# Shaping an antibody against a molybdopterin synthase subunit

A loop tyrosine stands out at this site on the Bacillus molybdopterin synthase sulfur carrier subunit, with a histidine, an isoleucine and several acidic residues nearby. The binder is an antibody Fv, numbered sequentially along each chain. Every structure and binding change here is a computational prediction, not an observation.

Target: MITILLFANLREEVGSEKLAIIEKREMYVHQLKKWLKNNYQLQTLDKVMVAINEEFVTDEDIVKAGDIVAFIPPVSGG

Starting binder: VH: DVQLQESGPSLVKPSQTLSLTCSVTGDSVTSNHRSWIRKFPGNRLEYMGYVGRRGDLIYNPSLKSRISITRDTSKNQYYLDLNSVTTEDTATYYCANTPPGYWGQGTLVTVSA VL: DIVLTQSPATLSVTPGNSVSLSCRASQSLDKYLHWYQQKSHESPRLLIKYTSTRASGIPSRFSGSGSGTDFTLSINSVETEDFGMYFCQQSESLPLTFGGGTKLEIK

In silico complex, binder last:
């Protein structure tokens, strides 16, 4: 099971601060973004920071069962 | 500039373990994902697996736990062990950043009785 | 596993002419298709990443295009240093897989 944490506007768009995914395979972060976007009709996650188990990662990092994945939108005001 | 260099034996007997070293220069071994890829006779390429920046391991399922990838940050190296080799493991072995990326020069390993 | 089928297996071309190499995937890759060149006795060299982005130092005569399952590497005005093997590779899903290659040779 992969746990997804959603912050700020993503939490509001999805309607939950936490999701769980039953997945037995490893996947790229970009695959997880695509899944989330398709299942919740989000426009884009391209500028969202991603952390796996409290470490920032990129689209080419791998998500595995048991991981906690946080999606953190950029803070406005620069 | 970053360079990757493979080293190890060029000949291994069947049933033994094939062990290779990739030496990384110009970068820390933990700064990128570090892969092993092999090219068989006849130009077929196979992605074998990687060790990620965080130390996570991903292996091609086709190698069915015969494969082990490790790294040593003090030597700035990472390693391939492939157990129980057969002549079908004869290939040129490359270390690489996780594709898409750049590759070392490659080393031919022949598995022969 | 995602299967990548490259065609043709061998392509003969006179320098100065243009060519296109095909890579077809068994399932959609989004943008995660990359192209490599491998000359005799050399390691693979990244040409195109993410369908259409040239890697650093790659001449503009190389370009990539495609979407979904059908991808093309184009070489405009082939030069003699361009002959060799060309491989496509996908990073849409694990395990990473490669095509069987296209040999580009001088006609």
């Amino acid at each position: 099971m992969i746990t997804i944490l959603l912050f700020a506007n993503l939490r509001e768009e999805v309607g939950s601060e936490k999701l769980a995914i039953i997945e037995k395979r490893e996947m790229y972060v970009h695959q997880l973004k695509k899944w989330l976007k398709n299942n919740y009709q989000l426009q884009t996650l391209d500028k969202v920071m991603v952390a796996i188990n409290e470490e920032f990662v990129t689209d080419e990092d791998i998500v595995k069962a048991g991981d906690i994945v946080a999606f953190i939108p950029p803070v406005s005001g620069g | 500039d970053v360079q990757l260099q493979e080293s190890g034996p060029s000949l291994v007997k069947p049933s033994q373990t094939l062990s290779l070293t990739c030496s990384v220069t110009g970068d820390s071994v933990t700064s990128n994902h570090r892969s092993w890829i092999r090219k068989f006779p006849g130009n077929r390429l196979e992605y074998m697996g990687y060790v990620g920046r965080r130390g996570d391991l991903i292996y091609n399922p086709s190698l069915k736990s015969r494969i082990s990838i490790t790294r040593d940050t003090s030597k700035n190296q990472y390693y391939l062990d492939l157990n129980s080799v057969t002549t079908e493991d004869t290939a040129t072995y490359y270390c690489a950043n996780t594709p898409p990326g750049y590759w070392g020069q490659g080393t031919l390993v022949t598995v022969s009785a | 596993d995602i299967v990548l089928t490259q065609s043709p297996a061998t392509l003969s071309v006179t320098p100065g002419n243009s060519v296109s190499l095909s890579c077809r995937a068994s399932q959609s890759l989004d943008k995660y298709l990359h192209w490599y060149q491998q000359k005799s006795h050399e390691s693979p060299r990244l040409l195109i990443k993410y369908t259409s982005t040239r890697a650093s130092g790659i001449p503009s005569r190389f370009s990539g295009s495609g979407s979904g399952t059908d991808f093309t590497l184009s070489i405009n005005s082939v030069e003699t240093e361009d002959f060799g093997m060309y491989f496509c590779q996908q990073s849409e899903s694990l395990p990473l897989t490669f095509g069987g290659g296209t040999k580009l040779e001088i006609k």

Each step is compared with the current lead, the best design up to that point.

## Around target H30 and I62

Problem: Light-chain Y32 rests against target H30. In which direction does Y32W shift affinity?

Solution: Upward, the model predicts, and this becomes the current lead. Tryptophan keeps H30 and adds target E60, probably because its broader ring spans both. The backbones of heavy-chain L57 and light-chain L94 also gain hydrogen bonds to target K64 and R25, respectively.

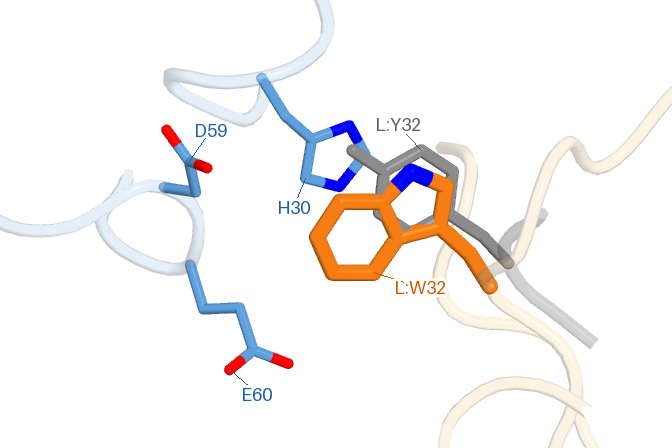
Light-chain Y32W beside target H30, D59 and E60, with the old side chain gray, the new one orange and target residues blue. Throughout, dashed lines are the polar contacts of just the one model drawn; the discussion ignores those that don't recur across predictions.

Problem: Imagine combining heavy-chain D56N, I58L and P100V with light-chain W32Y. D56 grazes target I62, I58 meets E26, I62 and K64, P100 brushes E60, and W32 covers H30 and E60. How would affinity compare?

Solution: Predicted affinity is lower. L58 retains only target E26, Y32 loses E60, and both recently gained backbone hydrogen bonds disappear. Thinner packing may be responsible, but no single substitution can be blamed.

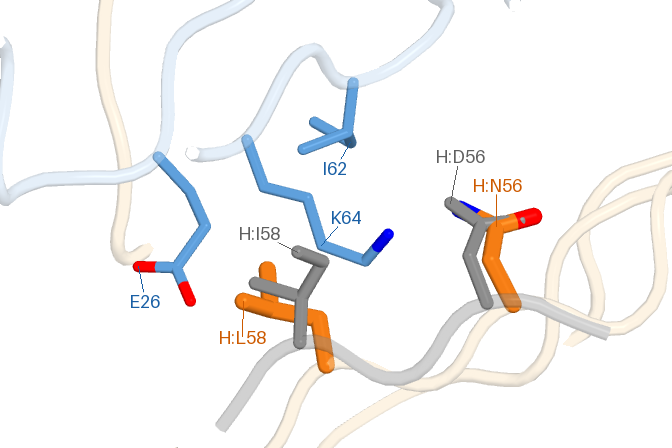
Heavy-chain I58L and D56N near target E26, I62 and K64.

Problem: Heavy-chain Y50 lies against target I62. What does Y50W do to the interaction?

Solution: It likely tightens it, giving a new lead. The larger ring reaches target Y28 as well as I62, plausibly burying more nonpolar surface. Heavy-chain H33 gains a hydrogen bond to the target E60 backbone, although light-chain L94 loses its R25 and I62 contacts.

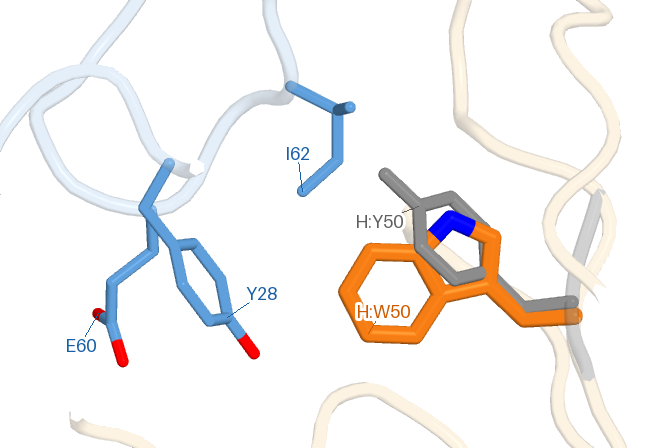
Heavy-chain Y50W with target Y28, E60 and I62.

## The light-chain loops

Problem: Light-chain L29 has no lasting target contact. Does L29D push affinity up or down?

Solution: Neither, by the prediction, so the lead stays. Neighbouring D30 now touches target K34, but position 29 remains out of contact, which may explain the indifference.

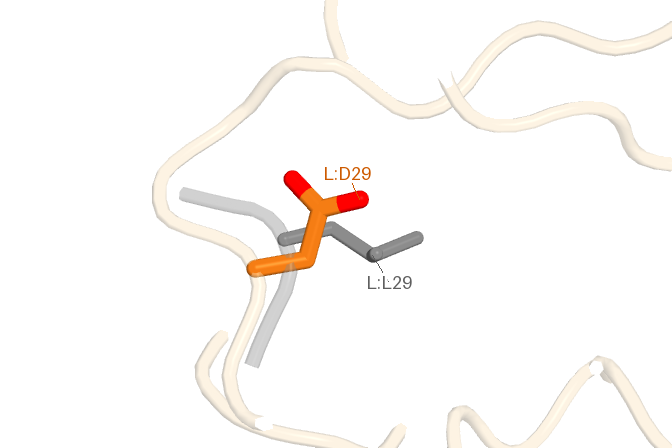
Light-chain L29D, with no target residue close enough to draw.

Problem: Light-chain D30 has no steady contact, W32 covers target H30 and E60, E92 skims Y28, H30, Q31 and K34, and L94 meets E26 and Y28. Do D30E, W32A, E92S and L94F together damage the interface?

Solution: Yes, predicted binding suffers greatly. The model cannot place the binder reliably. Losing the tryptophan is a reasonable suspect, though this step does not isolate it.

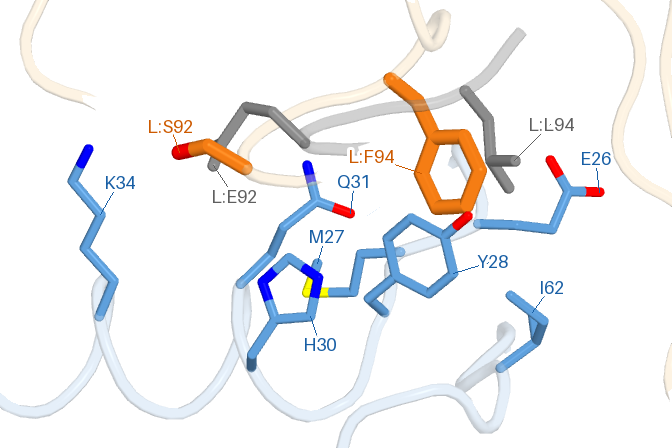
Light-chain L94F and E92S near target E26, Y28, H30, Q31 and K34.

Problem: Light-chain S91 touches target Y28 and hydrogen-bonds through its backbone to H30. Which way does S91N move affinity?

Solution: Affinity is likely unchanged, and the lead stays. Asparagine keeps both contacts and adds a hydrogen bond to target E60, while light-chain L94 regains I62. The new bond may merely repay the cost of displacing water.

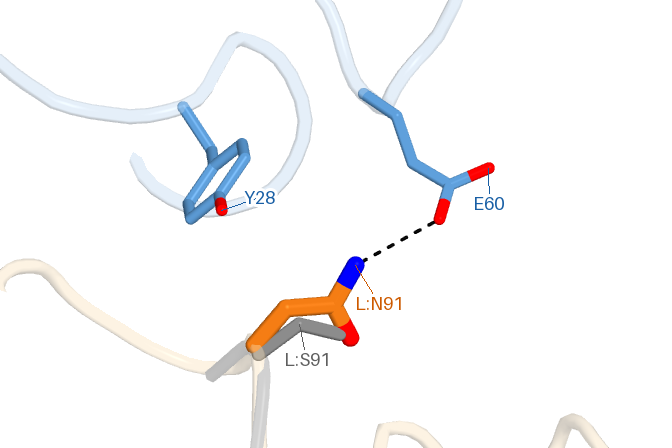
Light-chain S91N with target Y28 and E60.

Problem: Light-chain E92 lightly touches target Y28, H30, Q31 and K34. How would a version differing only by E92L compare?

Solution: Its expected affinity is lower. Leucine loses the slight contact with target K34, suggesting that a negative charge suits this polar edge beside a lysine.

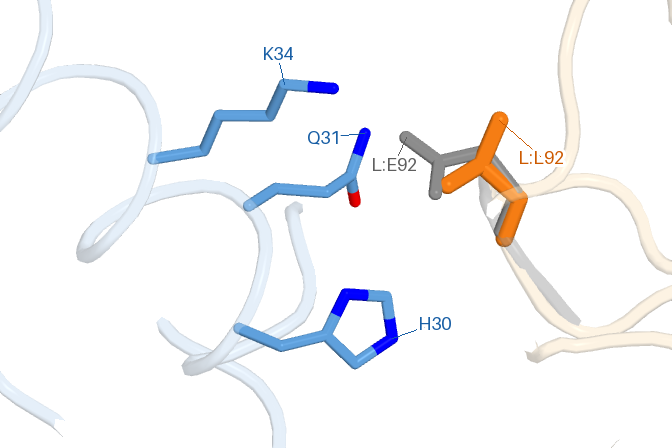
Light-chain E92L with target H30, Q31 and K34.

Problem: Light-chain L94 nestles against target E26 and Y28. What does L94E do to the interaction?

Solution: It loosens it considerably in the model. Glutamate hydrogen-bonds to target Y28 but loses E26, and light-chain S91 loses Y28. Trading nonpolar packing for a negative charge near acidic E26 probably costs more than the bond returns.

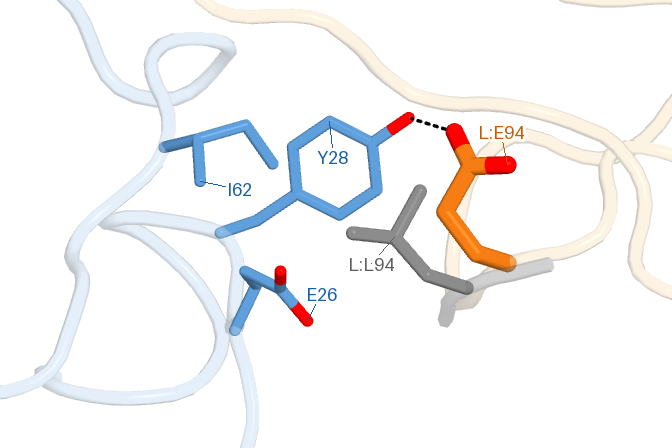
Light-chain L94E with target E26, Y28 and I62.

## Target D59, E60 and D61

Problem: Heavy-chain R53 forms a salt bridge with target D61, D56 grazes I62 and K64, and the L57 backbone hydrogen-bonds to K64. Do heavy-chain R53V, D56S and L57A, plus light-chain W32V at target H30 and E60, push affinity up or down?

Solution: Far down, by the prediction. No dependable binding arrangement emerges. Valine can replace neither the arginine's charge nor the tryptophan's surface, so either loss could contribute.

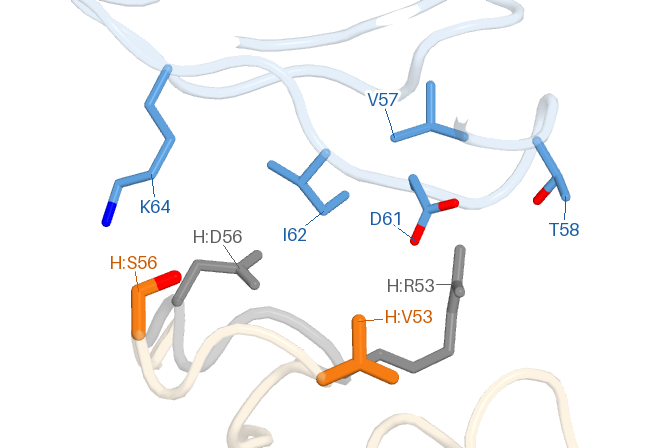
Heavy-chain R53V and D56S, laid onto the earlier design's pose, near target T58, D61, I62 and K64.

Problem: Light-chain W32 spans target H30 and E60. Does W32N alone damage the interface?

Solution: Yes, binding likely suffers severely. The model no longer settles on a trustworthy pose. A small polar amide apparently cannot stand in for a broad ring.

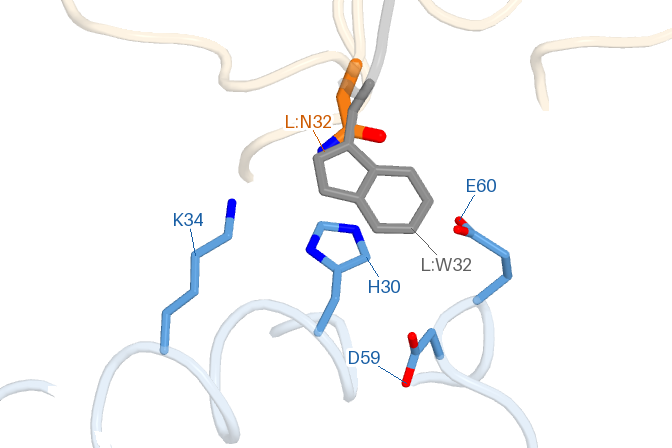
Light-chain W32N with target H30, K34, D59 and E60.

Problem: Heavy-chain H33 hydrogen-bonds to target D61 and the E60 backbone, D56 grazes I62 and K64, and L57 bonds to K64. Light-chain S93 brushes target Y28 and Q31. Which way do heavy-chain H33R, D56N and L57F with light-chain S93L shift affinity?

Solution: Steeply downward, the model predicts. R33 touches target E60 but makes neither of histidine's hydrogen bonds, and F57 loses K64. Those losses may explain the result, and positive charge beside an acidic patch evidently guarantees nothing.

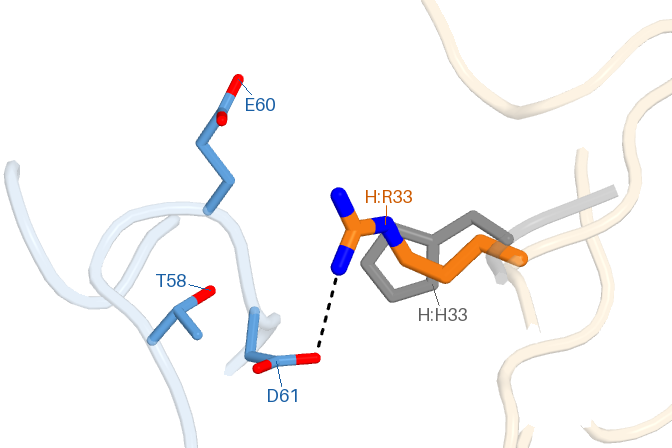
Heavy-chain H33R with target T58, E60 and D61.

Problem: Imagine heavy-chain W50Y and T98G with light-chain W32Y and T51I. W50 covers target Y28 and I62, W32 covers H30 and E60, and neither threonine has a steady contact. How would affinity compare?

Solution: Computed affinity is much lower. Heavy-chain position 50 loses target Y28 and light-chain position 32 loses E60, while light-chain Y50 and S91 also shed packing. Undoing both earlier gains probably matters, though the threonine substitutions may contribute.

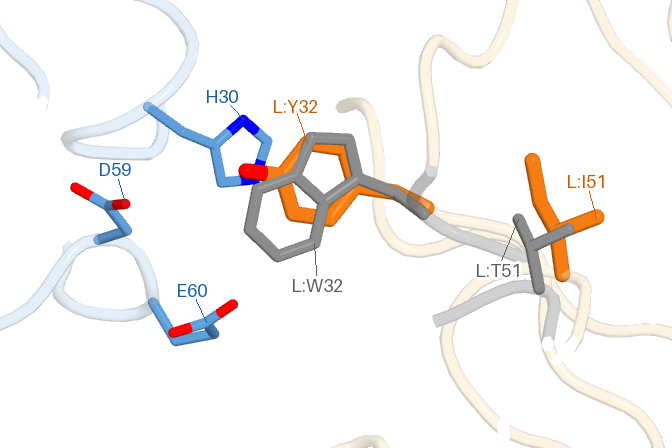
Light-chain W32Y and T51I near target H30, D59 and E60.

Problem: What does light-chain W32Y alone do, where tryptophan meets target H30 and E60?

Solution: It likely loosens the interaction. Tyrosine holds H30 but misses E60. With the asparagine result, this suggests that a ring is important here and the larger ring is preferable.

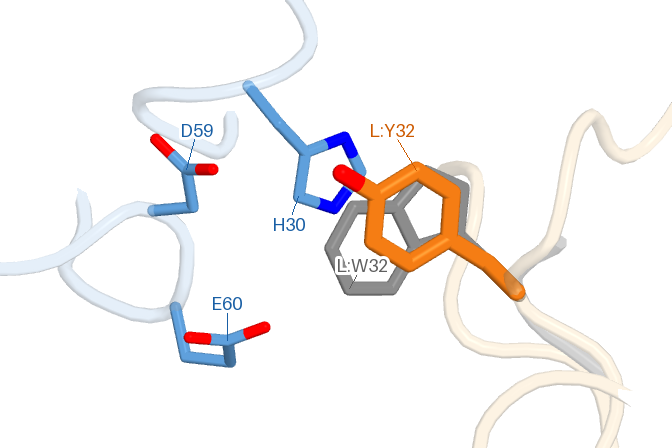
Light-chain W32Y with target H30, D59 and E60.

## The target I62 strand and the Y28 loop

Problem: Heavy-chain R54 touches target I52 and E55 and hydrogen-bonds to the I62 backbone, L57 bonds to K64, and I58 meets E26 and I62. Light-chain S93 brushes target Y28 and Q31. Do heavy-chain R54I, L57V and I58F with light-chain S93R push affinity up or down?

Solution: Sharply down, according to the model. The binder finds no convincing placement. Isoleucine lacks arginine's reach and polar tip, but the four effects cannot be separated.

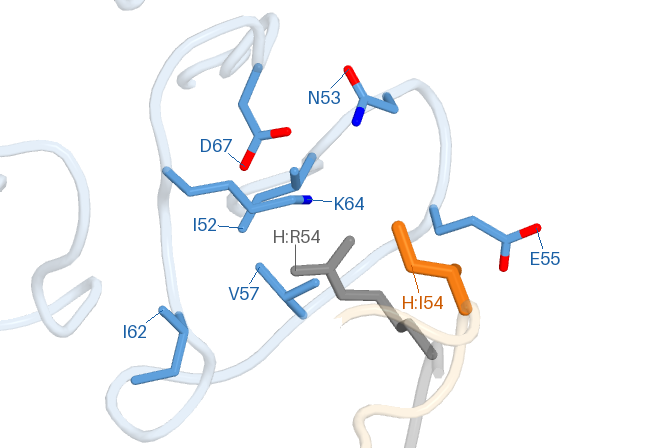
Heavy-chain R54I near target I52, E55, I62, K64 and D67.

Problem: Light-chain L94 sits against target E26 and Y28. Does L94G damage the interface?

Solution: Yes, predicted binding suffers badly. The pose becomes uncertain. Since glutamate also fares poorly, leucine's nonpolar bulk seems to be what this spot needs.

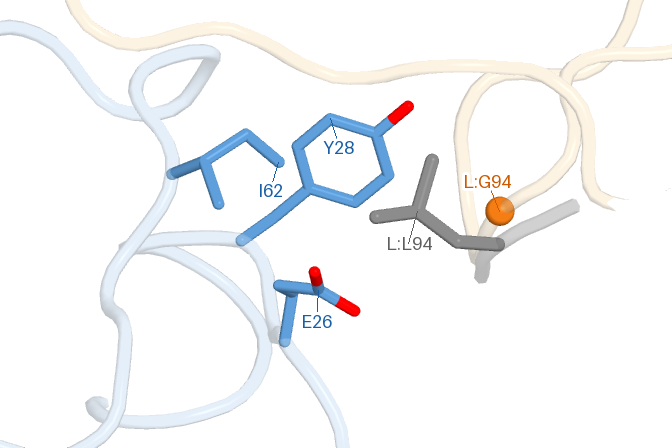
Light-chain L94G with target E26, Y28 and I62.

Problem: Light-chain S91 contacts target Y28 and H30, while heavy-chain N32 and G52 and light-chain P95 have no lasting contacts. Which way do heavy-chain N32G and G52S with light-chain S91N and P95R shift affinity?

Solution: Affinity likely rises, and all four enter the lead. Heavy-chain S52 touches target I62, and light-chain N91 hydrogen-bonds to E60. Heavy-chain R54 trades target I52 and E55 for a salt bridge with D67, D56 pairs with K64 and settles against I62, and I58 loses E26. S91N alone was neutral, so the gain may come from a reseated heavy-chain loop, with no one substitution credited.

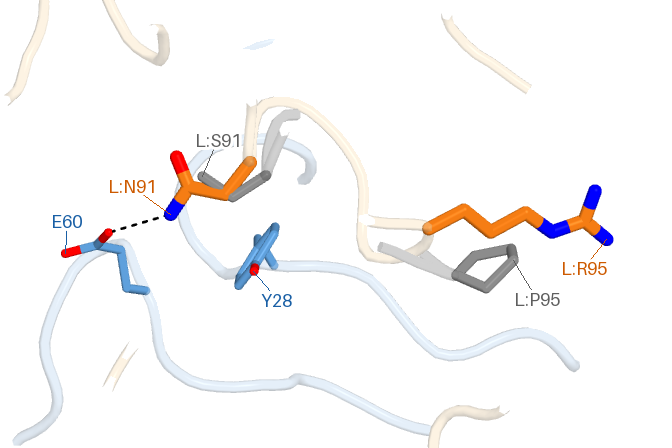
Light-chain S91N and P95R near target Y28 and E60.

Problem: Light-chain N91 touches target Y28 and hydrogen-bonds to H30 and E60. How would a version carrying N91Y compare?

Solution: Its predicted affinity is far lower. Tyrosine keeps the backbone bond to target H30 but loses Y28 and the E60 hydrogen bond. It presses against E60 while light-chain W32 and Y50 lose their packing there, suggesting crowding where serine and asparagine both fit.

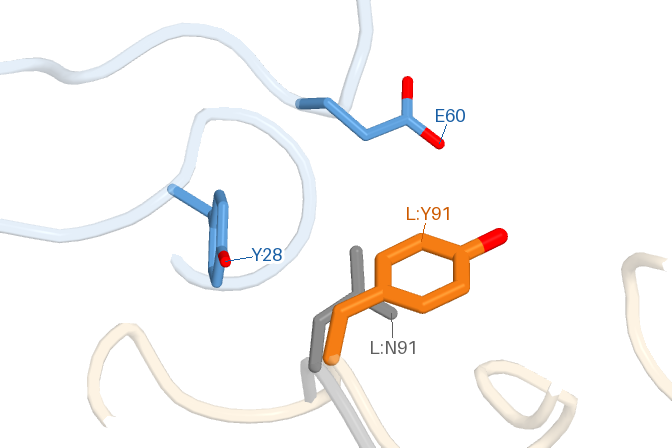
Light-chain N91Y with target Y28 and E60.

## What the target wants

The best design carries heavy-chain N32G, Y50W and G52S with light-chain Y32W, S91N and P95R. It is predicted to bind far better than the start, with moderate confidence in the modelled interface.

Final binder: VH: DVQLQESGPSLVKPSQTLSLTCSVTGDSVTSGHRSWIRKFPGNRLEYMGWVSRRGDLIYNPSLKSRISITRDTSKNQYYLDLNSVTTEDTATYYCANTPPGYWGQGTLVTVSA VL: DIVLTQSPATLSVTPGNSVSLSCRASQSLDKWLHWYQQKSHESPRLLIKYTSTRASGIPSRFSGSGSGTDFTLSINSVETEDFGMYFCQQNESLRLTFGGGTKLEIK

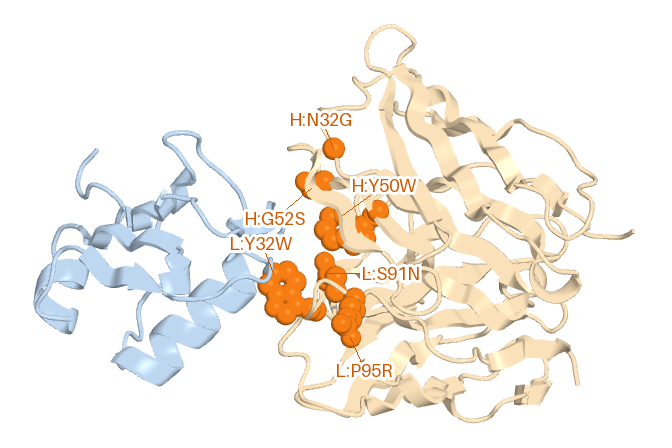
The final complex, with the target pale blue, the binder pale orange and side chains that differ from the start as orange spheres.

The predictions favor two tryptophans: light-chain W32 across target H30, D59 and E60, and heavy-chain W50 across target Y28 and I62. They also favor leucine at light-chain 94 against the Y28 loop, a compact polar residue at 91, and glutamate over leucine at 92.

Polar contacts surround this core. Heavy-chain H33 and light-chain Y50 hydrogen-bond to target E60, while heavy-chain R53, R54 and D56 pair with target D61, D67 and K64, respectively. These look worth keeping, although none is tested alone.

In the light chain, the predictions argue against shrinking W32, making L94 acidic or removing its side chain, and putting a bulky ring at 91. An extra hydrogen bond is unlikely to help if it costs existing packing.